The starting design is an antibody Fv that sits against the helices of a DUF3077 domain-containing protein from Pseudomonas.

Target sequence: MLKITPAQPLPTVEDSLNHAVELLRCASATAYETGDHLHGTQRDLAFAVMHLIDLARGAVEKSLDRLEA

Starting design: VH: EVQLVQSGAEVKKPGESLKISCKGSGYNLNIFEIGWVRQMPGKGLEWMGIIFFEPSITRYSPSFQGQVTISADKSITTAYLQWSSLKASDTAMYYCARTKPRIYNAYAYWGQGTLVTVSS VL: DIVMTQTPLSSPVTLGQPASISCRSSQSLLDSNGNTYLSWLQQRPGQPPRLLIYKGSIRASGVPDRFSGSGAGTDFTLKISRVEAEDVGVYYCMQNLFYTYTFGGGTKVEIK

Here is the predicted structure of the unmutated complex.
């Protein structure tokens, strides 16, 4: 009979999603700071990235809310 | 569990420099930001600025831009508030604070405060 | 910059009676996801501030249910349904929509 070693404890799905939220918050702040120092099309692209990051964060937060419901 | 521990009270003279600290502790993440808040004696709360540790990005309230320096040492999860030349009007309580996930940037964790007294 | 105007400056209240505090922002505090970036803080005498309410209406952990937040857009209210002695202190609204924050001027709640 083969010995099966139990998998090591992993972060919960909730833990992983909360970590992602923190990373997305940092990325959003980075994109905002980048755009604030740019002009024209490059500025517009940086703020577009920030907006997409904020939407992704919102989607993850909604998923977290459902896990707790 | 997150704690913010600030350096002790300071008594200084006008023209002296000062650097006060806020050390964060918590499990799991080195992604971190700390905001600074001033409270002058008998007055309300004033937001001074915020630093993100990774990458190092600092934003200031317009009222404090150029008046103080906010910095961090991410290797020890510590933020700093620094004056190159103190004025008597810098006499105040200084708090550090941070947010956490899912509370929409609200300041959930607060340091105990550092009282700075600047008198001739 | 977003200006936060808070009224009244002082709210003396008879013990057990309600208190109501208003906060108005110079612009909407909704983000593109429909979330409200308004919080309420309590500062008891001699203590650091404490988070009471976030997202305009959600009580933080450990906050009694006699505290409630309401409002949308630019007009917000904090209510204490039955003021207790431990509720003495100064209450602040705070906008936290972006990476720059603004406080209201504060409302002192006292027992008369």
């Amino acid at each position: 009979m083969l010995k099966i070693t139990p998998a090591q404890p992993l972060p919960t799905v909730e833990d992983s999603l909360n970590h992602a939220v923190e990373l997305l918050r940092c990325a959003s702040a980075t994109a905002y700071e980048t755009g604030d120092h740019l002009h024209g099309t490059q500025r517009d692209l940086a703020f577009a990235v920030m907006h997409l990051i904020d939407l992704a964060r919102g989607a993850v937060e909604k998923s977290l809310d459902r896990l707790e419901a | 569990e997150v704690q913010l521990v600030q350096s002790g009270a300071e008594v200084k003279k006008p023209g002296e420099s000062l650097k006060i600290s806020c050390k964060g502790s918590g499990y799991n993440l080195n992604i971190f930001e700390i905001g600074w808040v001033r409270q002058m004696p008998g007055k309300g709360l004033e937001w001074m600025g915020i630093i993100f540790f990774e990458p190092s990005i600092t934003r200031y309230s317009p009222s404090f831009q150029g008046q103080v320096t906010i910095s961090a040492d991410k290797s020890i999860t510590t933020a700093y508030l620094q004056w190159s030349s103190l004025k008597a009007s810098d006499t105040a309580m200084y708090y550090c604070a941070r947010t956490k996930p899912r509370i929409y940037n609200a300041y959930a964790y607060w340091g105990q405060g550092t009282l700075v007294t600047v008198s001739s | 910059d977003i200006v936060m105007t808070q009224t009244p400056l002082s709210s003396p209240v008879t013990l057990g009676q309600p208190a109501s505090i208003s906060c108005r922002s110079s612009q909407s505090l909704l983000d593109s996801n429909g979330n409200t970036y308004l919080s309420w803080l309590q500062q008891r005498p001699g203590q650091p501030p404490r988070l009471l309410i976030y997202k305009g209406s959600i009580r933080a952990s450990g906050v009694p249910d006699r505290f409630s937040g309401s409002g949308a857009g630019t007009d917000f209210t904090l209510k204490i349904s039955r003021v207790e002695a431990e509720d003495v202190g100064v209450y602040y609204c705070m906008q936290n929509l972006f990476y720059t924050y603004t406080f209201g001027g504060g409302t002192k709640v006292e027992i008369k």

All structures and outcomes here are computed predictions, with no binding measured. Binder residues carry H: or L: for the heavy or light chain, target residues have no prefix, and numbering is sequential along each chain.

H:Glu33 forms a salt bridge with Arg25, which also hydrogen-bonds to H:Asn105, while H:Phe52 and L:Tyr99 rest on Ala29. Two arginines meet acidic patches: H:Arg59 pairs with Glu33 and Asp36, and H:Arg102 with Glu14, Asp65 and Glu68.

## H:R59S

What happens when serine replaces this CDR-H2 arginine?

Result: The mutant ranks level with the start and is not kept. H:Arg59's salt bridges and packing on Tyr32 give way to a hydrogen bond with Glu33. New packing by H:Phe32 on His19, and by H:Phe52 on Arg25 and Cys26, may compensate.

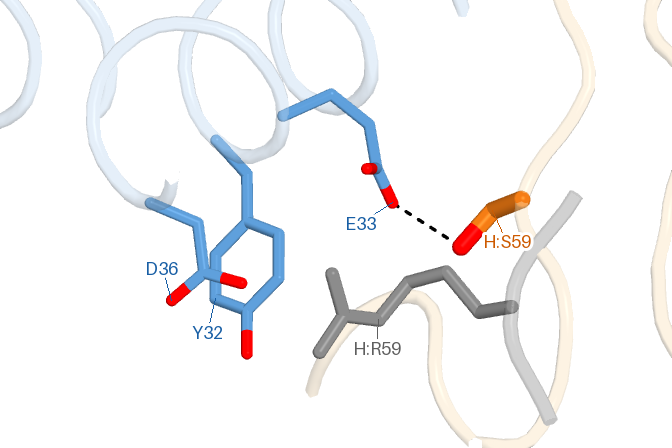
H:R59S near Tyr32, Glu33 and Asp36, with the old side chain gray, the new one orange and target residues blue. Here and below, any dashes link polar atoms that lie close in one sampled model; only those that persist from model to model count as bonds in the text.

## L:N33I

How does a hydrophobic side chain fare in place of this CDR-L1 amide?

Result: The ranking hardly moves, and the start remains the running best. A hydrogen bond to the Asp54 backbone is exchanged for contact with Leu55. H:Phe32 also gains packing on His19, Leu23 and Cys26, without net benefit.

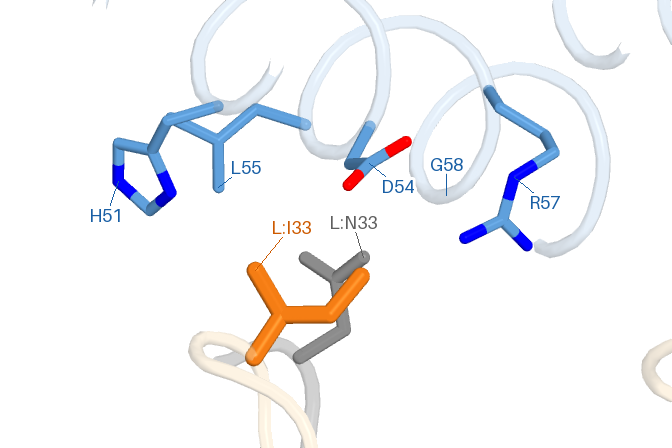
L:N33I beside Asp54 and Leu55.

## H:I57A/R102H

What follows from shortening side chains in both CDR-H2 and CDR-H3?

Result: This mutant ranks worse and is dropped. H:Ile57 normally lies against Thr30 and Glu33, and H:Arg102 against Leu64 and its acidic partners. The mutant cannot be placed reliably, so its contacts are unknown. Alanine offers less surface and histidine is mostly uncharged, so either could be responsible.

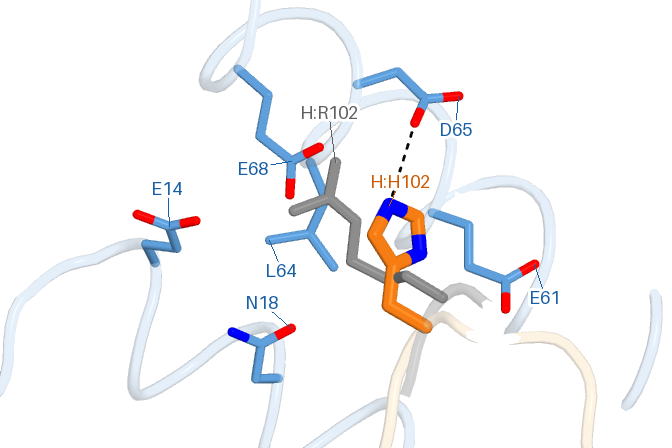
H:R102H with Glu14, Leu64, Asp65 and Glu68.

## L:Y99F

What does removing this CDR-L3 hydroxyl do?

Result: The mutant ranks better and becomes the running best. The ring loses its hydrogen bond to Ser28 and its contact with Arg25, stays on Ser28 and Ala29, and reaches Tyr32. That aromatic contact may explain the gain, along with new packing of H:Phe52 on Cys26 and H:Pro101 on Asn18.

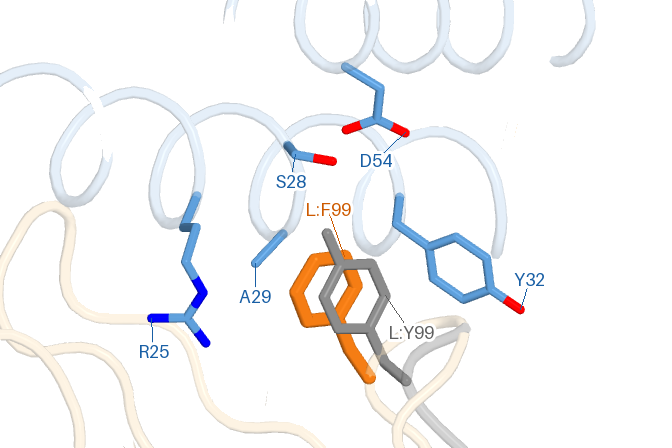
L:Y99F among Arg25, Ser28, Ala29 and Tyr32.

## H:P55A/L:D31L

What if a CDR-H2 proline becomes alanine and a CDR-L1 aspartate becomes leucine?

Result: The pair roughly ties with the running best and is set aside. Like the proline, H:Ala55 only grazes Thr30. L:Leu31 gives up the salt bridge to Arg57 and merely brushes Asp54, while L:Asn33 loses its hydrogen bond. A bridge from H:Arg102 to Glu14 may offset these losses.

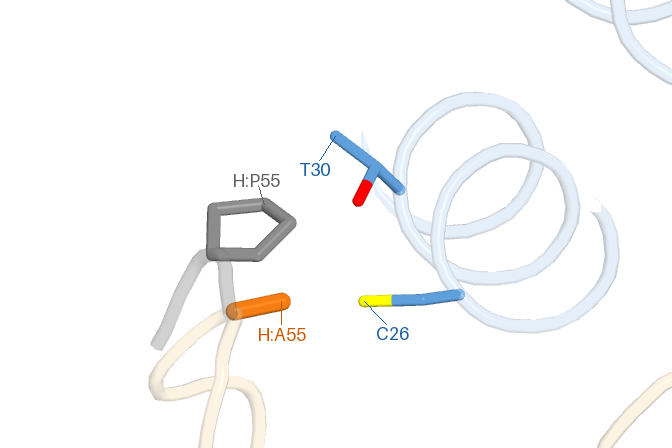
H:P55A near Cys26 and Thr30.

## L:S32I

How does isoleucine compare with serine here in CDR-L1?

Result: It is superior by the score and is carried forward. Serine hydrogen-bonds to His51, whereas isoleucine packs against both His51 and Leu55. The ring and the leucine seem to offer a surface suited to a larger, nonpolar partner.

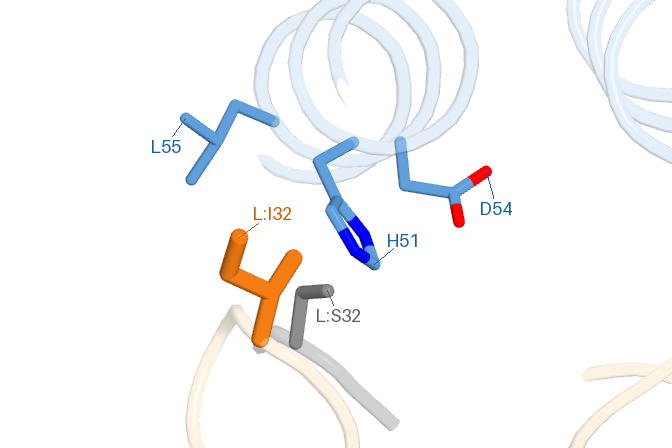
L:S32I beside His51, Asp54 and Leu55.

## H:F52Y

Does adding a hydroxyl to this CDR-H2 ring matter?

Result: The ranking is about the same, so phenylalanine stays. Tyrosine keeps the packing on Cys26 and Ala29, loses that on Arg25, and makes no hydrogen bond to the target.

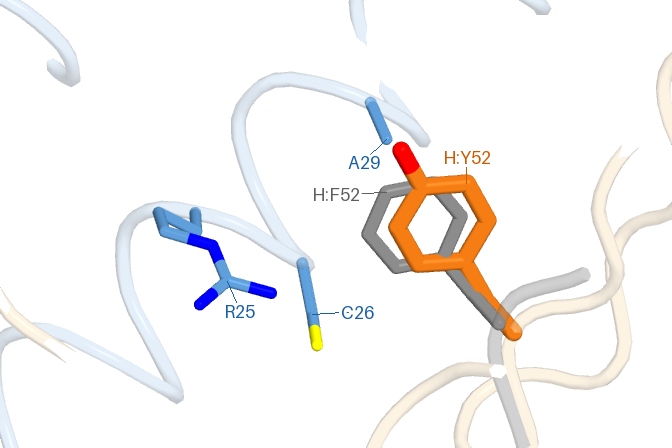
H:F52Y with Arg25, Cys26 and Ala29.

## H:N105G/L:F98L

What comes of placing a smaller residue in each CDR3?

Result: The mutant ranks better and takes over as the running best. H:Gly105 surrenders the asparagine's hydrogen bond and packing with Arg25, and H:Glu33 now packs against that arginine. L:Leu98 settles on Tyr32 and Met50, where phenylalanine only skims Met50. Smaller residues may allow a closer fit, but neither substitution can be credited alone.

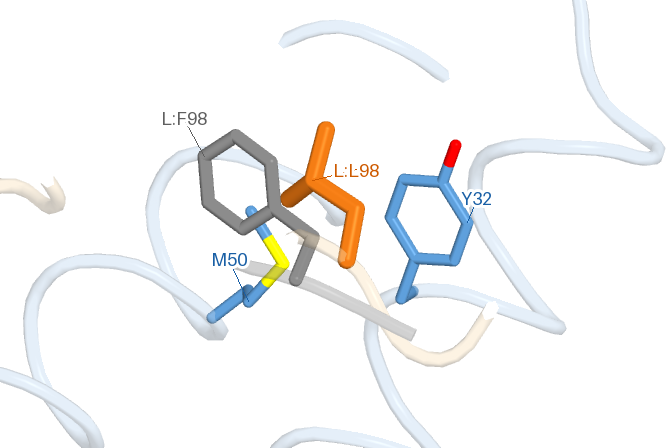
L:F98L near Tyr32 and Met50.

## H:P101A

What happens when alanine replaces the CDR-H3 proline?

Result: The two rank alike, and proline stays. Alanine preserves the contacts with Asn18 and Glu22 and adds Val21, suggesting that the proline ring is dispensable.

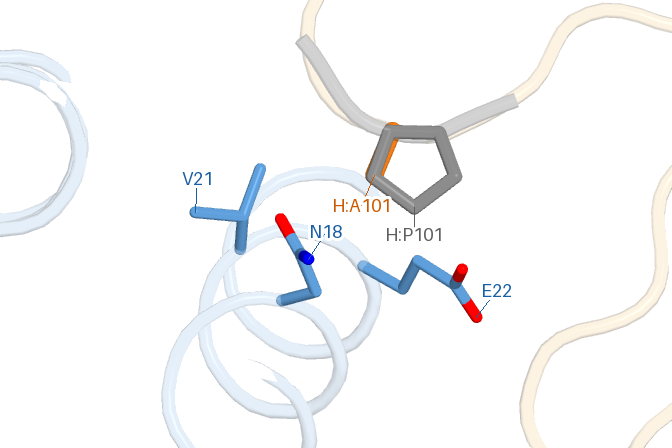
H:P101A beside Asn18, Val21 and Glu22.

## L:F99Y

What does restoring the CDR-L3 hydroxyl do in this background?

Result: By the score little changes, and phenylalanine is retained. Both rings now cover Arg25, Ser28, Ala29 and Tyr32. Tyrosine adds its hydrogen bond to Ser28, and L:Asn33 meets Leu55. Reaching Tyr32 may therefore matter more than whether the hydroxyl is present.

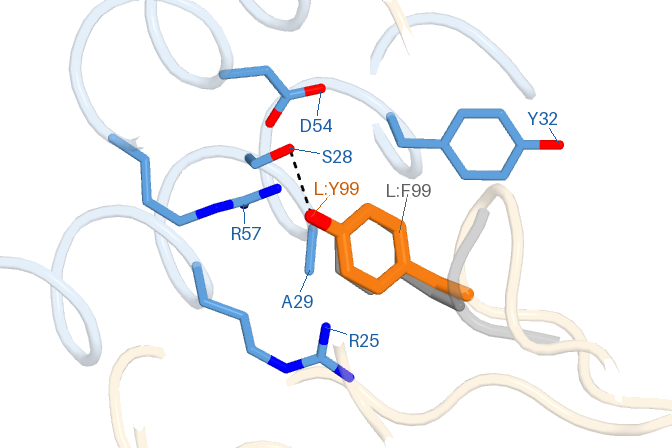
L:F99Y among Arg25, Ser28, Ala29 and Tyr32.

## H:P55N/P101A

How does the design respond when these prolines become asparagine and alanine together?

Result: The mutant is superior by the score, and both substitutions are kept. H:Asn55 hydrogen-bonds to Thr30 instead of packing on it. H:Ala101 still lies on Asn18 and Glu22, and its backbone, which has the NH that proline lacks, hydrogen-bonds to Glu22. H:Glu54 gains Leu23 as H:Phe32 leaves Cys26. Since H:P101A alone is neutral, the gain probably needs H:Asn55, by itself or in combination.

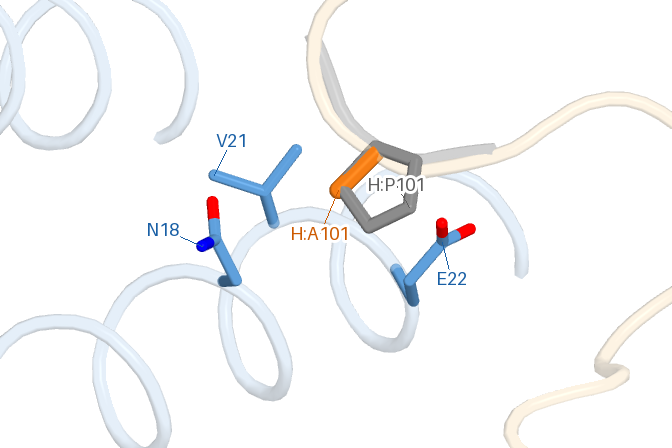
H:P101A in the double mutant, with Asn18, Val21 and Glu22.

## H:I31F/F53L

What if CDR-H1 gains a ring while CDR-H2 loses one?

Result: The pair ranks worse and is discarded. Neither original residue touches the target consistently in the running best. Afterwards H:Phe31 just brushes Glu22, and H:Leu53 still has no lasting contact. The contacts do not explain the decline.

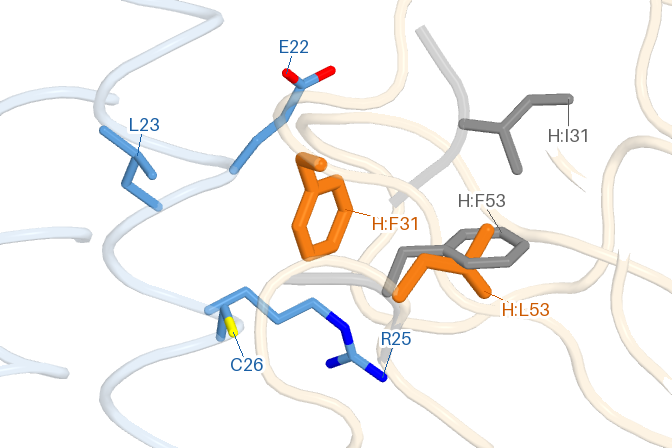
H:I31F/F53L near Glu22, Leu23, Arg25 and Cys26, with the old binder overlaid on the new pose.

## H:I31F/L:N35Y

How does an added aromatic residue in each CDR1 fare?

Result: Inferior by the score, this mutant is not kept. H:Phe31, like isoleucine, finds no stable partner, while L:Tyr35 trades a glancing contact with Glu61 for packing on Gly58. H:Arg98 gains a bridge to Glu22 and H:Ala101 reaches Val21, but H:Phe32 loses His19. Both mutants containing H:I31F rank worse, which casts suspicion on it without isolating it.

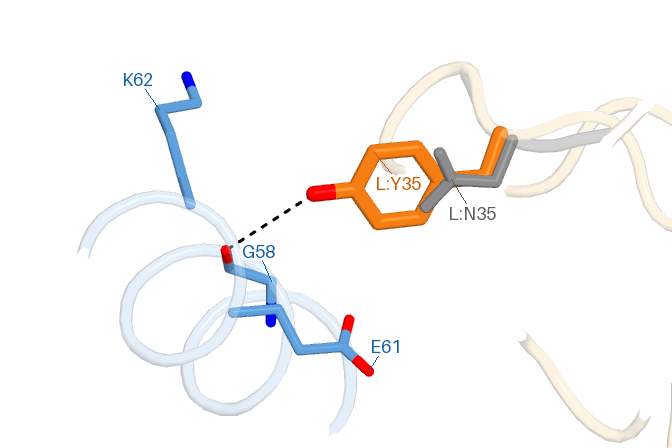
L:N35Y beside Gly58, Glu61 and Lys62.

## L:Y37V

What is the effect of swapping this CDR-L1 tyrosine for valine?

Result: The mutant ranks on a par with the running best, which stands. The hydrogen bond to Arg57 disappears, as do the bridge from L:Asp31 to Arg57 and the packing of H:Tyr104 on Glu61. Only H:Ala101 gains a contact, with Val21, so the bonds to Arg57 may contribute little.

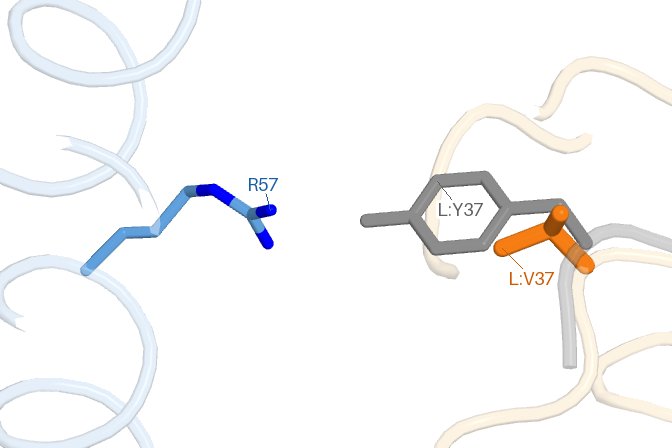
L:Y37V next to Arg57.

## H:E33D/R59K

What happens when two charged residues shorten but keep their charges?

Result: The mutant ranks worse and is dropped. The salt bridges survive, but H:Asp33 no longer packs on Arg25, nor H:Lys59 on Tyr32. H:Ala101 also loses its hold on Glu22, and L:Phe99 leaves Arg25. Charge alone appears insufficient. The earlier tolerance of H:R59S points tentatively to H:E33D, though the backgrounds differ.

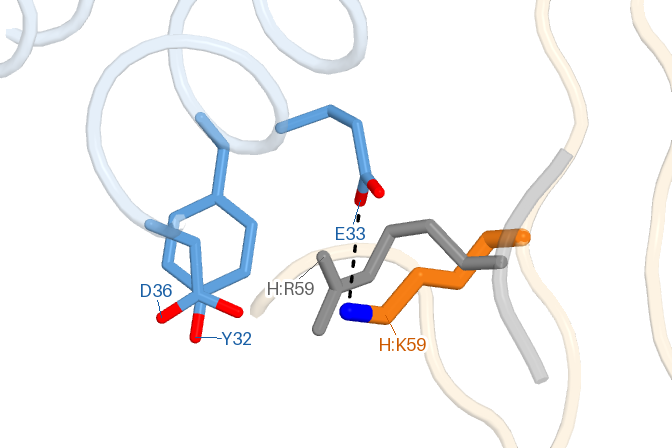
H:R59K with Tyr32, Glu33 and Asp36.

## The final design and what the target wants

The overall best combines H:P55N/P101A/N105G with L:S32I/F98L/Y99F. It ranks far better than the start, and its interface is predicted with moderate confidence.

Final design: VH: EVQLVQSGAEVKKPGESLKISCKGSGYNLNIFEIGWVRQMPGKGLEWMGIIFFENSITRYSPSFQGQVTISADKSITTAYLQWSSLKASDTAMYYCARTKARIYGAYAYWGQGTLVTVSS VL: DIVMTQTPLSSPVTLGQPASISCRSSQSLLDINGNTYLSWLQQRPGQPPRLLIYKGSIRASGVPDRFSGSGAGTDFTLKISRVEAEDVGVYYCMQNLLFTYTFGGGTKVEIK

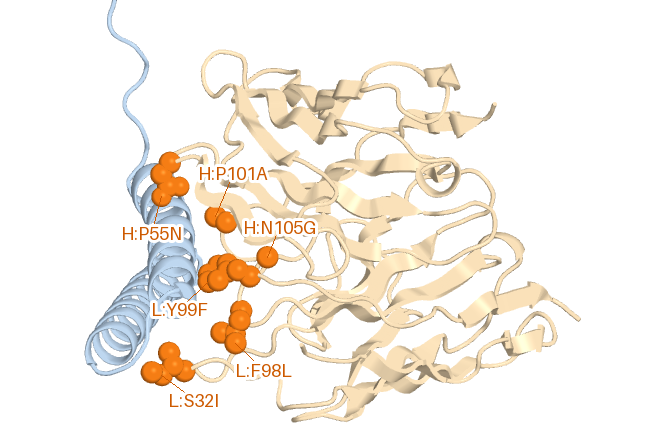
The final complex, with the target pale blue, the binder pale orange and side chains that differ from the start as orange spheres.

The predictions favor nonpolar cover for the helix from Arg25 to Tyr32, with aromatic rings at H:52 and L:99, and an isoleucine at L:32 against His51 and Leu55. Leucine at L:98 is favored together with glycine at H:105. So is asparagine at H:55, bonding to Thr30, together with alanine at H:101, whose backbone bonds to Glu22.

The favored design also keeps long charged side chains: H:Glu33 for Arg25, H:Arg102 for Asp65 and Glu68, and the apparently more replaceable H:Arg59 for Glu33 and Asp36. The predictions disfavor the shortened pairs H:I57A/R102H and H:E33D/R59K, and both combinations with phenylalanine at H:31. An extra hydrogen bond or contact does not by itself ensure a better ranking.